Student: The target is a MIP18 family-like domain-containing protein from Nitrososphaerota.

Target sequence: MLYIGSMRGAGMGDDARQMRVKIFDELSKIVDPEINTTITELELIDEVDIAGSDVKVDLHLTSPFCPAVFGFKICQDIHDNLLKIDGIDDVKVNVSNHFMAEQINNQVNSSPNPKKAGGQQGGQAGDPAAGQAGGPAPPPSGGPA

Starting minibinder: SREFIEIMLNFFLEMAERGEMTDEMALSLIRMARKYLTDESDPEIRRMRRKFRRIMRLYRKMKRLKAQ

Here is the predicted structure of the unmutated complex.
């Protein structure tokens, strides 16, 4: 389900509703590089939260063990493509359902943001725990020594 | 991106050293290497392939030790 559930009527963000439409249009162009299917067709997007000019996207990966570079590519594409939209100043991504989710989130959310002058390059999580898939879940090993 | 591939290789190396690398993680790493670590003319790729091989040796060693 696309999260374009903004209220009709005055006041609730005609700008936010229009922004949400632009965001989902951009998301629909992003493909999973392993299977060449769009992330919207795969239903990977769980939430899009818009707060002024700041956007947070929650998504999941279809397998907790898919190659992490594919998950990273998807998340980096989300971050970079949404930042190109006029009116968006910052994008945070929160991926879940992957054993390296924490590493993906940290790397994407610390990536350069050309719309932020000076003080926020690479370190845009004022509260990084809030973005939070609950950390990485290293898979259990066959055991210690 | 190559920066993330390095982060991933270091994560897998740590898991392999601790004996915590599963078969699913090993398959994940192999699929990545087949797609992204192919250009052997690039010295950075060659270095990453050496690390990939070290991870796989550790994984196989630990797997053998657990099987007795």
């Amino acid at each position: 389900m696309l999260y374009i559930g903004s209220m009709r009527g005055a006041g609730m963000g005609d700008d936010a509703r229009q922004m949400r439409v632009k965001i989902f249009d951009e998301l629909s162009k992003i493909v999973d590089p392993e299977i060449n299917t769009t992330i919207t067709e795969l239903e990977l997007i769980d939430e899009v939260d818009i707060a002024g000019s700041d956007v947070k996207v929650d998504l999941h990966l279809t397998s907790p063990f898919c190659p992490a570079v594919f998950g990273f590519k998807i998340c980096q594409d989300i971050h970079d493509n949404l930042l190109k939209i006029d009116g968006i100043d910052d994008v945070k991504v929160n991926v879940s359902n992957h054993f390296m989710a924490e590493q993906i989130n940290n790397q994407v959310n610390s990536s350069p943001n050309p719309k932020k002058a000076g003080g926020q390059q690479g370190g845009q999580a004022g509260d990084p725990a809030a973005g939070q898939a609950g950390g990485p879940a290293p898979p259990p090993s066959g055991g210690p020594a | 991106s190559r920066e993330f591939i390095e982060i991933m290789l270091n994560f897998f190396l740590e898991m392999a050293e601790r004996g915590e690398m599963t078969d699913e993680m090993a398959l994940s790493l192999i699929r990545m290497a087949r797609k992204y670590l192919t250009d052997e003319s690039d010295p950075e790729i060659r270095r990453m392939r050496r690390k990939f091989r070290r991870i796989m040796r550790l994984y196989r060693k630990m797997k053998r030790l657990k099987a007795q």

Tutor: All structures and binding effects here are predictions from modelled interfaces, not measurements.

Student: The binder's Lys35, in helix 2, rests against the target's Phe70. Does p.Lys35Tyr compromise recognition?

Tutor: No, predicted recognition improves. Tyr35 keeps that contact, and a ring probably suits an aromatic neighbour better than a charged chain does. This candidate becomes the parent.

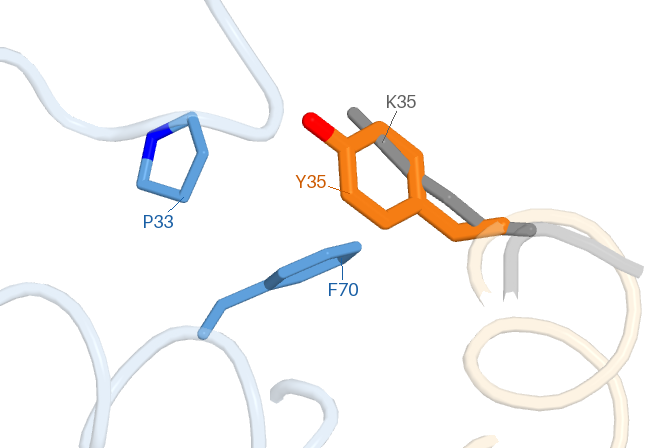
p.Lys35Tyr near target Pro33 and Phe70, with the old side chain gray, the new one orange and target residues blue. Throughout, dashed lines are the polar contacts of just the one model drawn; some don't hold up in repeat predictions, and the text doesn't count them.

Student: In helix 2, Ser28 hydrogen-bonds to the target backbone at Phe65 and Cys66 and touches Phe99. Arg31 forms a salt bridge with target Glu34 and touches Pro67. After p.Ser28Leu and p.Arg31Asn, how well does the binder bind?

Tutor: Probably far less well, and no reliable pose emerges. Leucine lacks the hydroxyl and asparagine the charge, so either loss could be responsible.

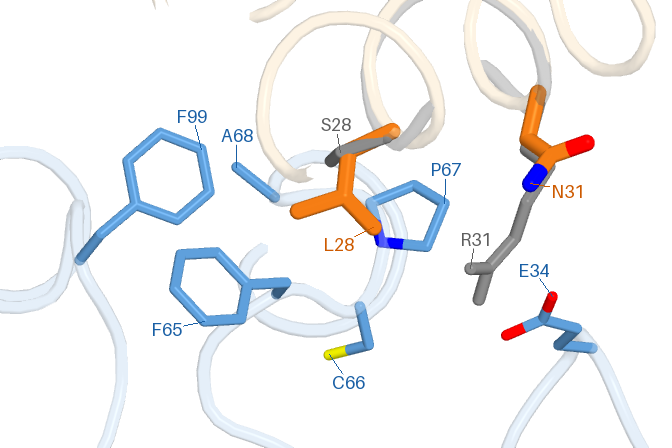
p.Ser28Leu and p.Arg31Asn near target Glu34, Phe65, Cys66 and Pro67.

Student: Phe4, in helix 1, nestles among target Ala68, Val69, Phe72, Ile104 and Gln107. Would p.Phe4Ile mature affinity?

Tutor: No, predicted affinity erodes sharply, and the model cannot place the binder with confidence. Isoleucine is hydrophobic too, but presumably cannot fill the space a broad ring occupies.

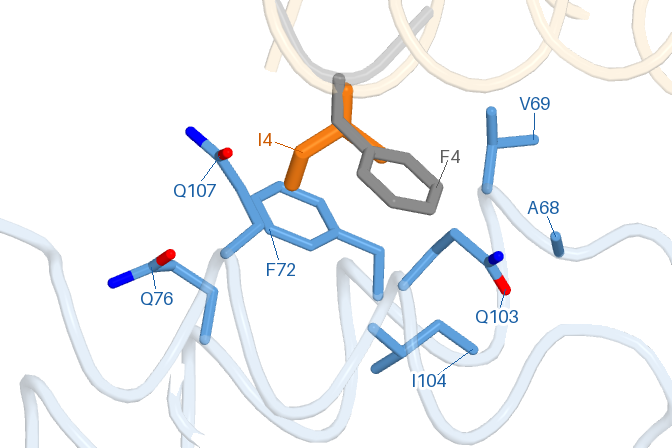
p.Phe4Ile among target Ala68, Val69, Phe72 and Ile104.

Student: Glu14, in helix 1, has no consistent target contact. Does p.Glu14Arg compromise recognition?

Tutor: No, predicted recognition is essentially unaffected, though the pose moves. Arg14 finds no lasting partner either, which may be why reversing the charge matters little. The parent stays.

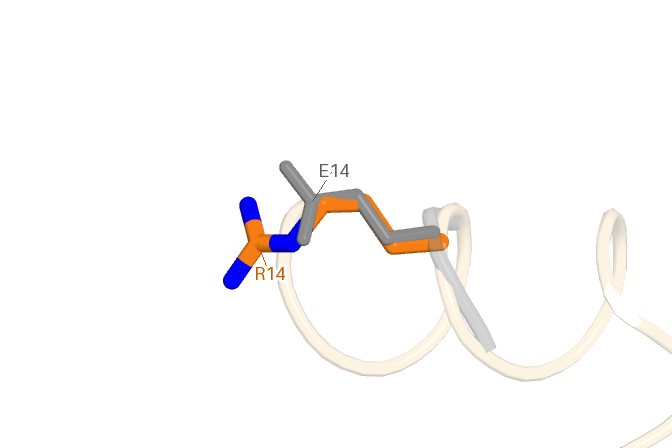
p.Glu14Arg, with no target residue close enough to draw.

Student: Phe11, in helix 1, lies against target Phe99, Met100 and Gln103. How well does the binder bind after p.Phe11Tyr?

Tutor: Probably about as well as before. Tyr11 has the same neighbours, so the ring seems to do the work and the hydroxyl adds little. Phe11 is retained.

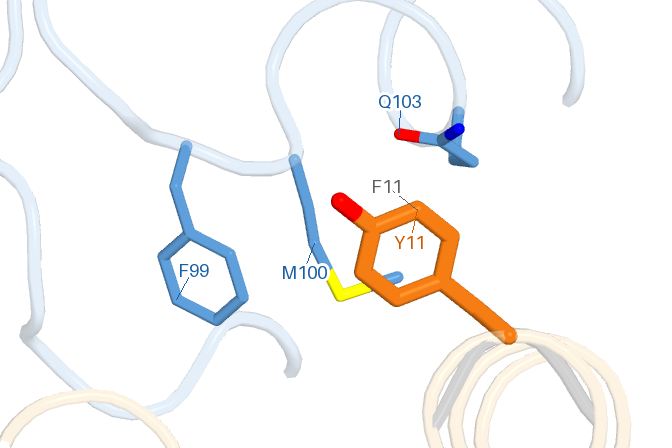
p.Phe11Tyr beside target Phe99, Met100 and Gln103.

Student: Met32, in helix 2, touches target Val69, while Glu44, in helix 3, has no steady contact. Would p.Met32Ala with p.Glu44Tyr mature affinity?

Tutor: Yes, predicted affinity rises greatly, making this the new parent. Ala32 only grazes target Pro67 and Val69, and Tyr44 gains no steady contact, so contacts don't explain the gain. A smaller residue might let helix 2 settle better, but neither mutation is tested alone.

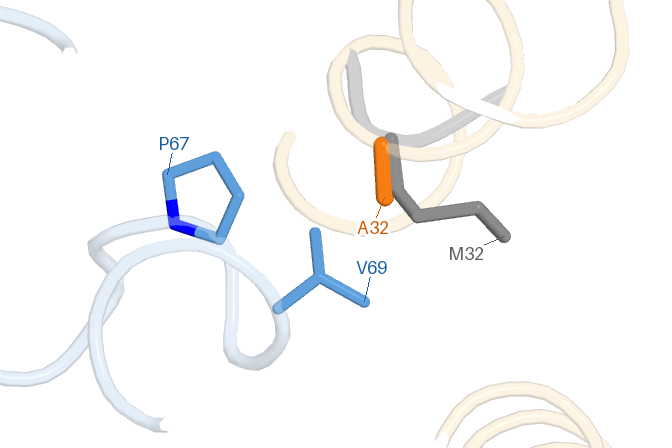
p.Met32Ala near target Pro67 and Val69.

Student: Met8, in helix 1, contacts target Ala68, Val69 and Met100. Does p.Met8Glu compromise recognition?

Tutor: Yes, predicted recognition is severely compromised, leaving no trustworthy pose. Burying a carboxylate against that nonpolar patch is probably costly.

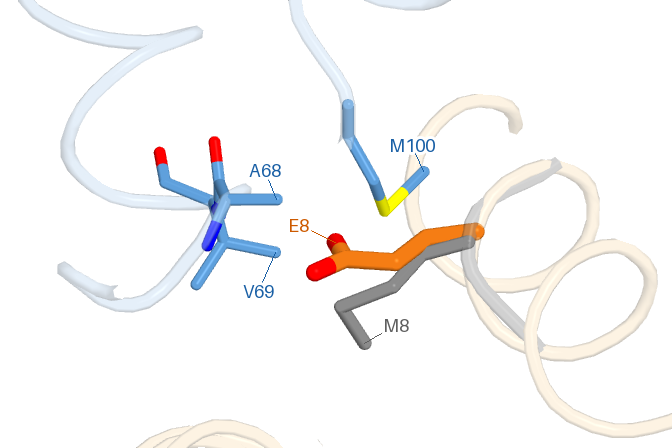
p.Met8Glu beside target Ala68, Val69 and Met100.

Student: Glu3, in helix 1, hydrogen-bonds to target Gln107. How well does the binder bind if p.Glu3Asp accompanies p.Met8Glu at that nonpolar patch?

Tutor: Probably far less well than the parent. In a shifted pose, Asp3 loses Gln107, while Glu8 hydrogen-bonds to the target's Ala68 backbone and touches Phe99. Binder Ala32 and Tyr36 gain contacts, but Phe4 leaves target Ala68, and Ile7 leaves target Gln103 and Gln107. Glu8 is the likely cause, since it is damaging alone.

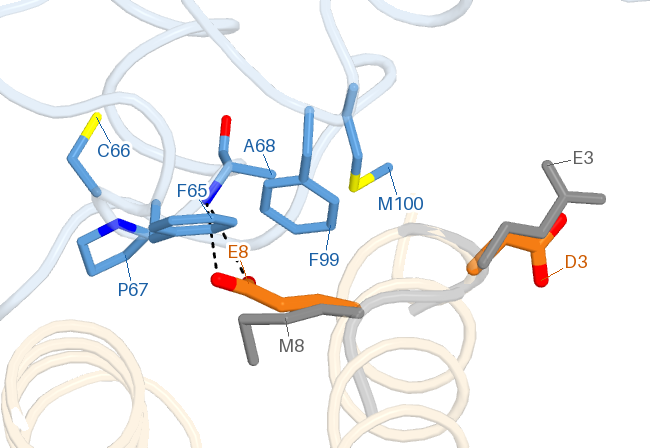
p.Met8Glu and p.Glu3Asp, with target Ala68, Phe99 and Met100.

Student: Would p.Glu3Asp, at that Gln107 contact, mature affinity alongside p.Lys51Leu, at a helix 3 position with no regular target partner?

Tutor: No, predicted affinity stays flat, and neither is kept. The pose shifts, the shorter Asp3 hardly reaches Gln107, and Leu51 finds no partner. The Glu3 hydrogen bond looks dispensable.

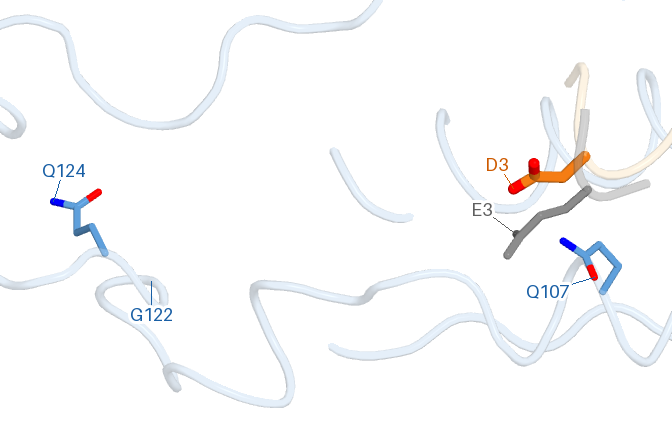
p.Glu3Asp near target Gln107.

Student: Arg2, in helix 1, has no stable contact, while Arg31 meets target Glu34 and Pro67. Do p.Arg2Glu and p.Arg31Lys compromise recognition?

Tutor: No, predicted recognition holds level, and the parent stays. The pose moves and Glu2 has no partner, but Lys31 keeps both the salt bridge and the Pro67 contact. Either long, positive side chain seems to serve.

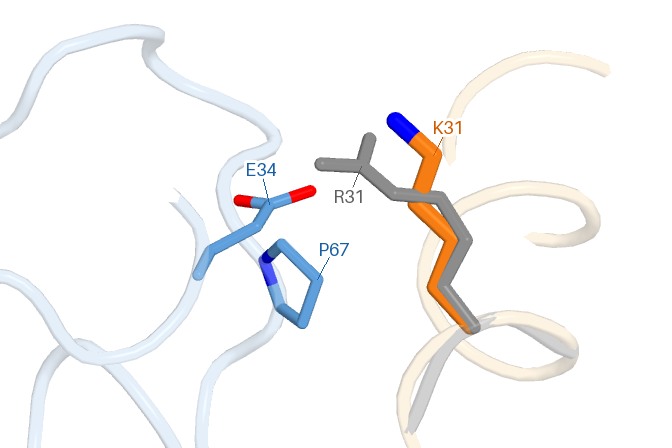
p.Arg31Lys beside target Glu34 and Pro67.

Student: Glu3 bonds to target Gln107, and Ser28 bonds to the target's Phe65 backbone and touches Phe99. How well does the binder bind after p.Glu3Phe and p.Ser28Arg?

Tutor: Probably much less well, with no dependable pose. I suspect arginine crowds the target loop that serine approaches so closely, although Phe3 may contribute.

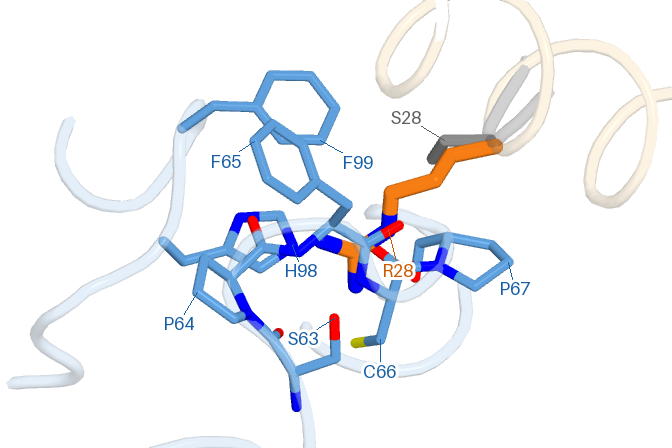
p.Ser28Arg near target Phe65, Cys66, Pro67 and Phe99.

Student: Phe4 sits in its largely hydrophobic pocket, now also touching target Gln103, and Tyr35 meets target Phe70. Would p.Phe4Asp with p.Tyr35Phe mature affinity?

Tutor: No, predicted affinity falls steeply, and the pose becomes uncertain. Phe35 retains a ring, whereas Asp4 exchanges one for a small charged group, making it the likelier cause.

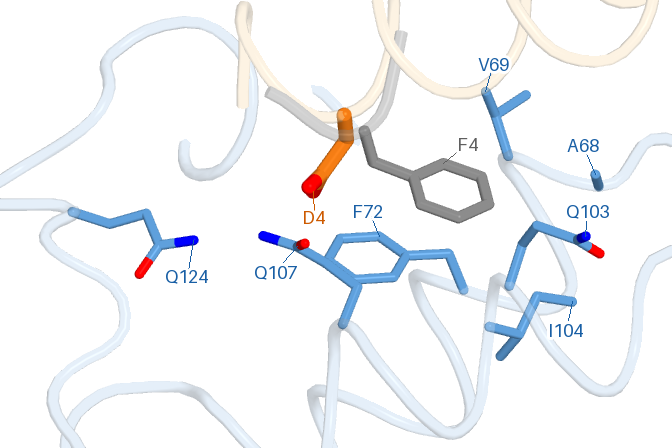
p.Phe4Asp among target Ala68, Val69, Phe72 and Ile104.

Student: Arg2 has no steady partner. Does p.Arg2Glu alone compromise recognition?

Tutor: No, predicted recognition is about the same, so the parent stays. The pose shifts, but Glu2 makes no steady contact. This suggests it was not masking an effect of Lys31 earlier.

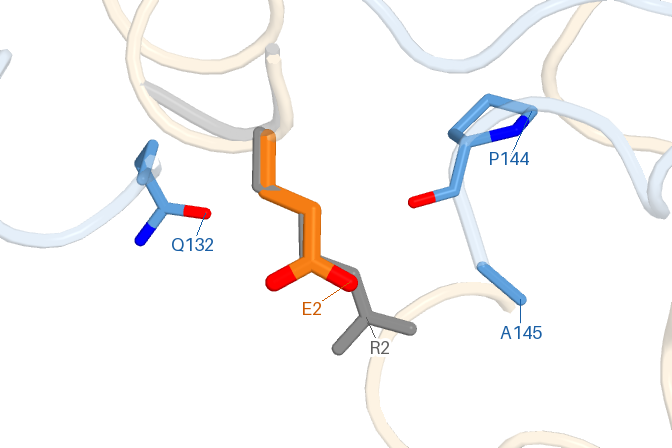
p.Arg2Glu with target Gln132, Pro144 and Ala145.

Student: One turn along from Phe4 and its pocket, Ile7 leans on target Gln103 and Gln107. After p.Phe4His and p.Ile7Gln, how well does the binder bind?

Tutor: Probably far less well, and no convincing pose is found. Both mutations make this helix face more polar, and histidine's ring is smaller. Their effects cannot be separated.

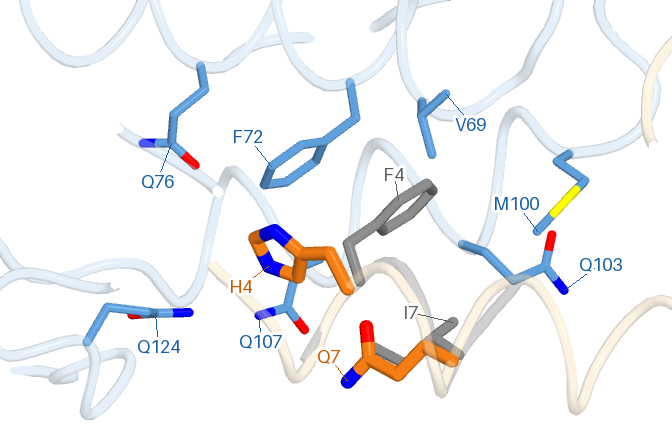
p.Phe4His and p.Ile7Gln near target Val69, Phe72, Gln103 and Gln107.

Student: Phe12, in helix 1, contacts target Phe99, and Glu3 bonds to target Gln107. Would p.Glu3Asp with p.Phe12Met mature affinity?

Tutor: Yes, predicted affinity improves, and both pass into the new parent. Asp3 just brushes Gln107, while Met12 keeps the Phe99 contact. Flexible methionine may fit more comfortably, and Asp3 brought no gain in earlier pairings, but Met12 is never tested alone.

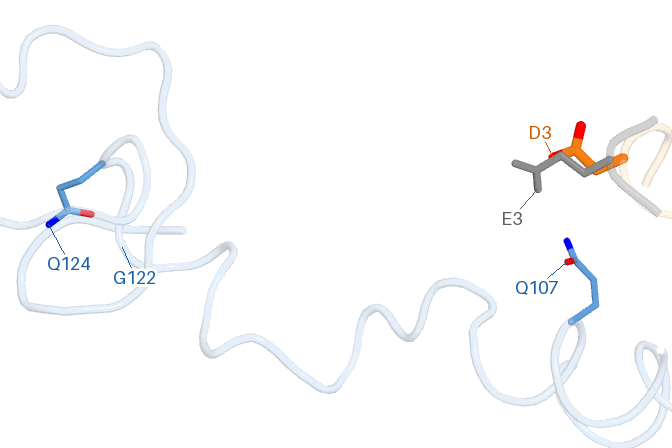
p.Glu3Asp near target Gln107.

Student: Ile7 touches target Gln103 and Gln107, and Met8 touches target Ala68, Val69 and Met100. Do p.Ile7Val and p.Met8Ile compromise recognition?

Tutor: Yes, predicted recognition weakens. Val7 keeps Gln103 but loses Gln107, while Ile8 retains methionine's neighbours. Either valine's shorter reach or isoleucine's branched shape could loosen the fit.

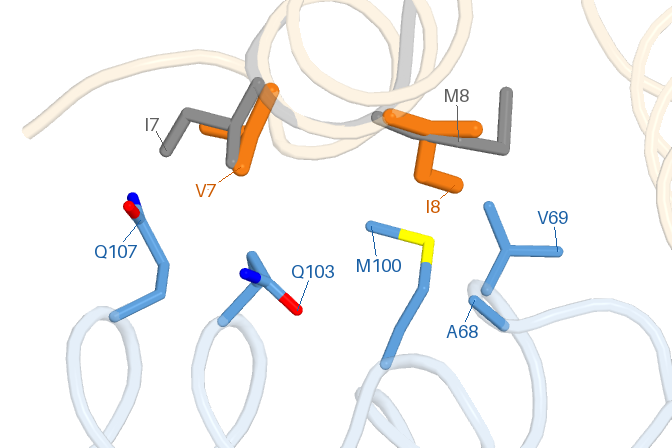
p.Met8Ile and p.Ile7Val near target Ala68, Val69, Met100, Gln103 and Gln107.

Student: Ser28 bonds to the target's Phe65 backbone, and Tyr35 rests on target Phe70. How well does the binder bind after p.Ser28Met and p.Tyr35Trp?

Tutor: Probably far less well. Met28 touches target Phe65, Pro67 and Phe99 but loses the hydrogen bond. Trp35 keeps Phe70 and reaches Pro138, Pro139 and Pro140 in the target's tail. The added contacts apparently don't compensate. Every candidate enlarging Ser28 fares badly, though each carries a second mutation.

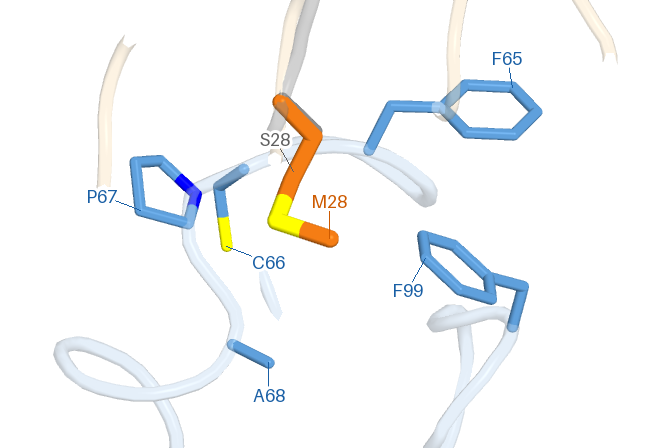
p.Ser28Met beside target Phe65, Pro67 and Phe99.

Student: Phe11 meets target Phe99, Met100 and Gln103, and Arg31 meets target Glu34 and Pro67. Would p.Phe11Leu with p.Arg31Phe mature affinity?

Tutor: No, predicted affinity drops heavily, with no credible pose. The ring at 11 and the charge at 31, both preserved in the tolerated substitutions, disappear together, and either might account for it.

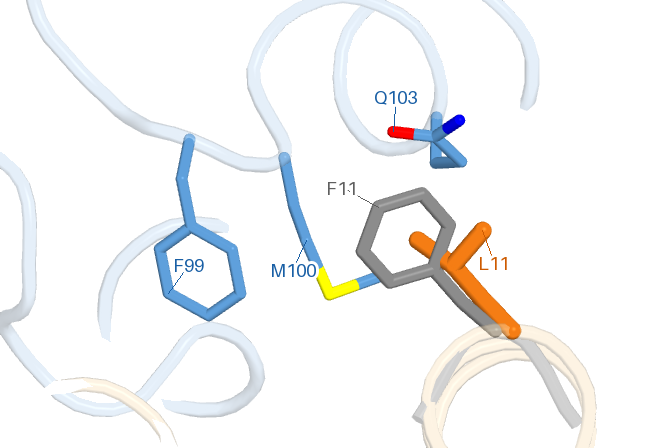
p.Phe11Leu beside target Phe99, Met100 and Gln103.

Student: Which candidate is best overall?

Tutor: The one combining p.Glu3Asp, p.Phe12Met, p.Met32Ala, p.Lys35Tyr and p.Glu44Tyr. It is predicted to bind far better than the start, with a confidently modelled interface.

Its sequence: SRDFIEIMLNFMLEMAERGEMTDEMALSLIRAARYYLTDESDPYIRRMRRKFRRIMRLYRKMKRLKAQ

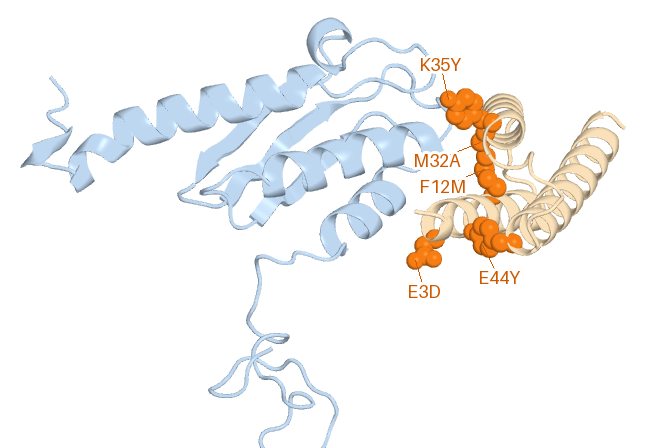
The final complex, with the target pale blue, the binder pale orange and side chains that differ from the start as orange spheres.

Student: What does this target want from a binder?

Tutor: The predictions favor a hydrophobic face on helix 1: Phe4 in the pocket around target Val69, Phe72 and Ile104, Ile7 against the two glutamines, and Met8 against Ala68, Val69 and Met100. Beside target Phe99, they favor a ring at 11 and possibly methionine at 12.

On helix 2, they favor a small hydrogen-bond donor, Ser28, at the target's Phe65 backbone, arginine or lysine at 31 facing Glu34, and Tyr35 on Phe70. Ala32 is favored as a pair with Tyr44. Binder Glu24 and Met25 cover target Phe65, and Tyr36 covers Val69 and Phe70, but these go untested.

The predictions argue against shrinking Phe4 or putting a negative charge at 8 and, less directly, against bulk at 28 or losing the charge at 31. Charge reversals at 2 and 14, which lack steady target contacts, seem to offer little.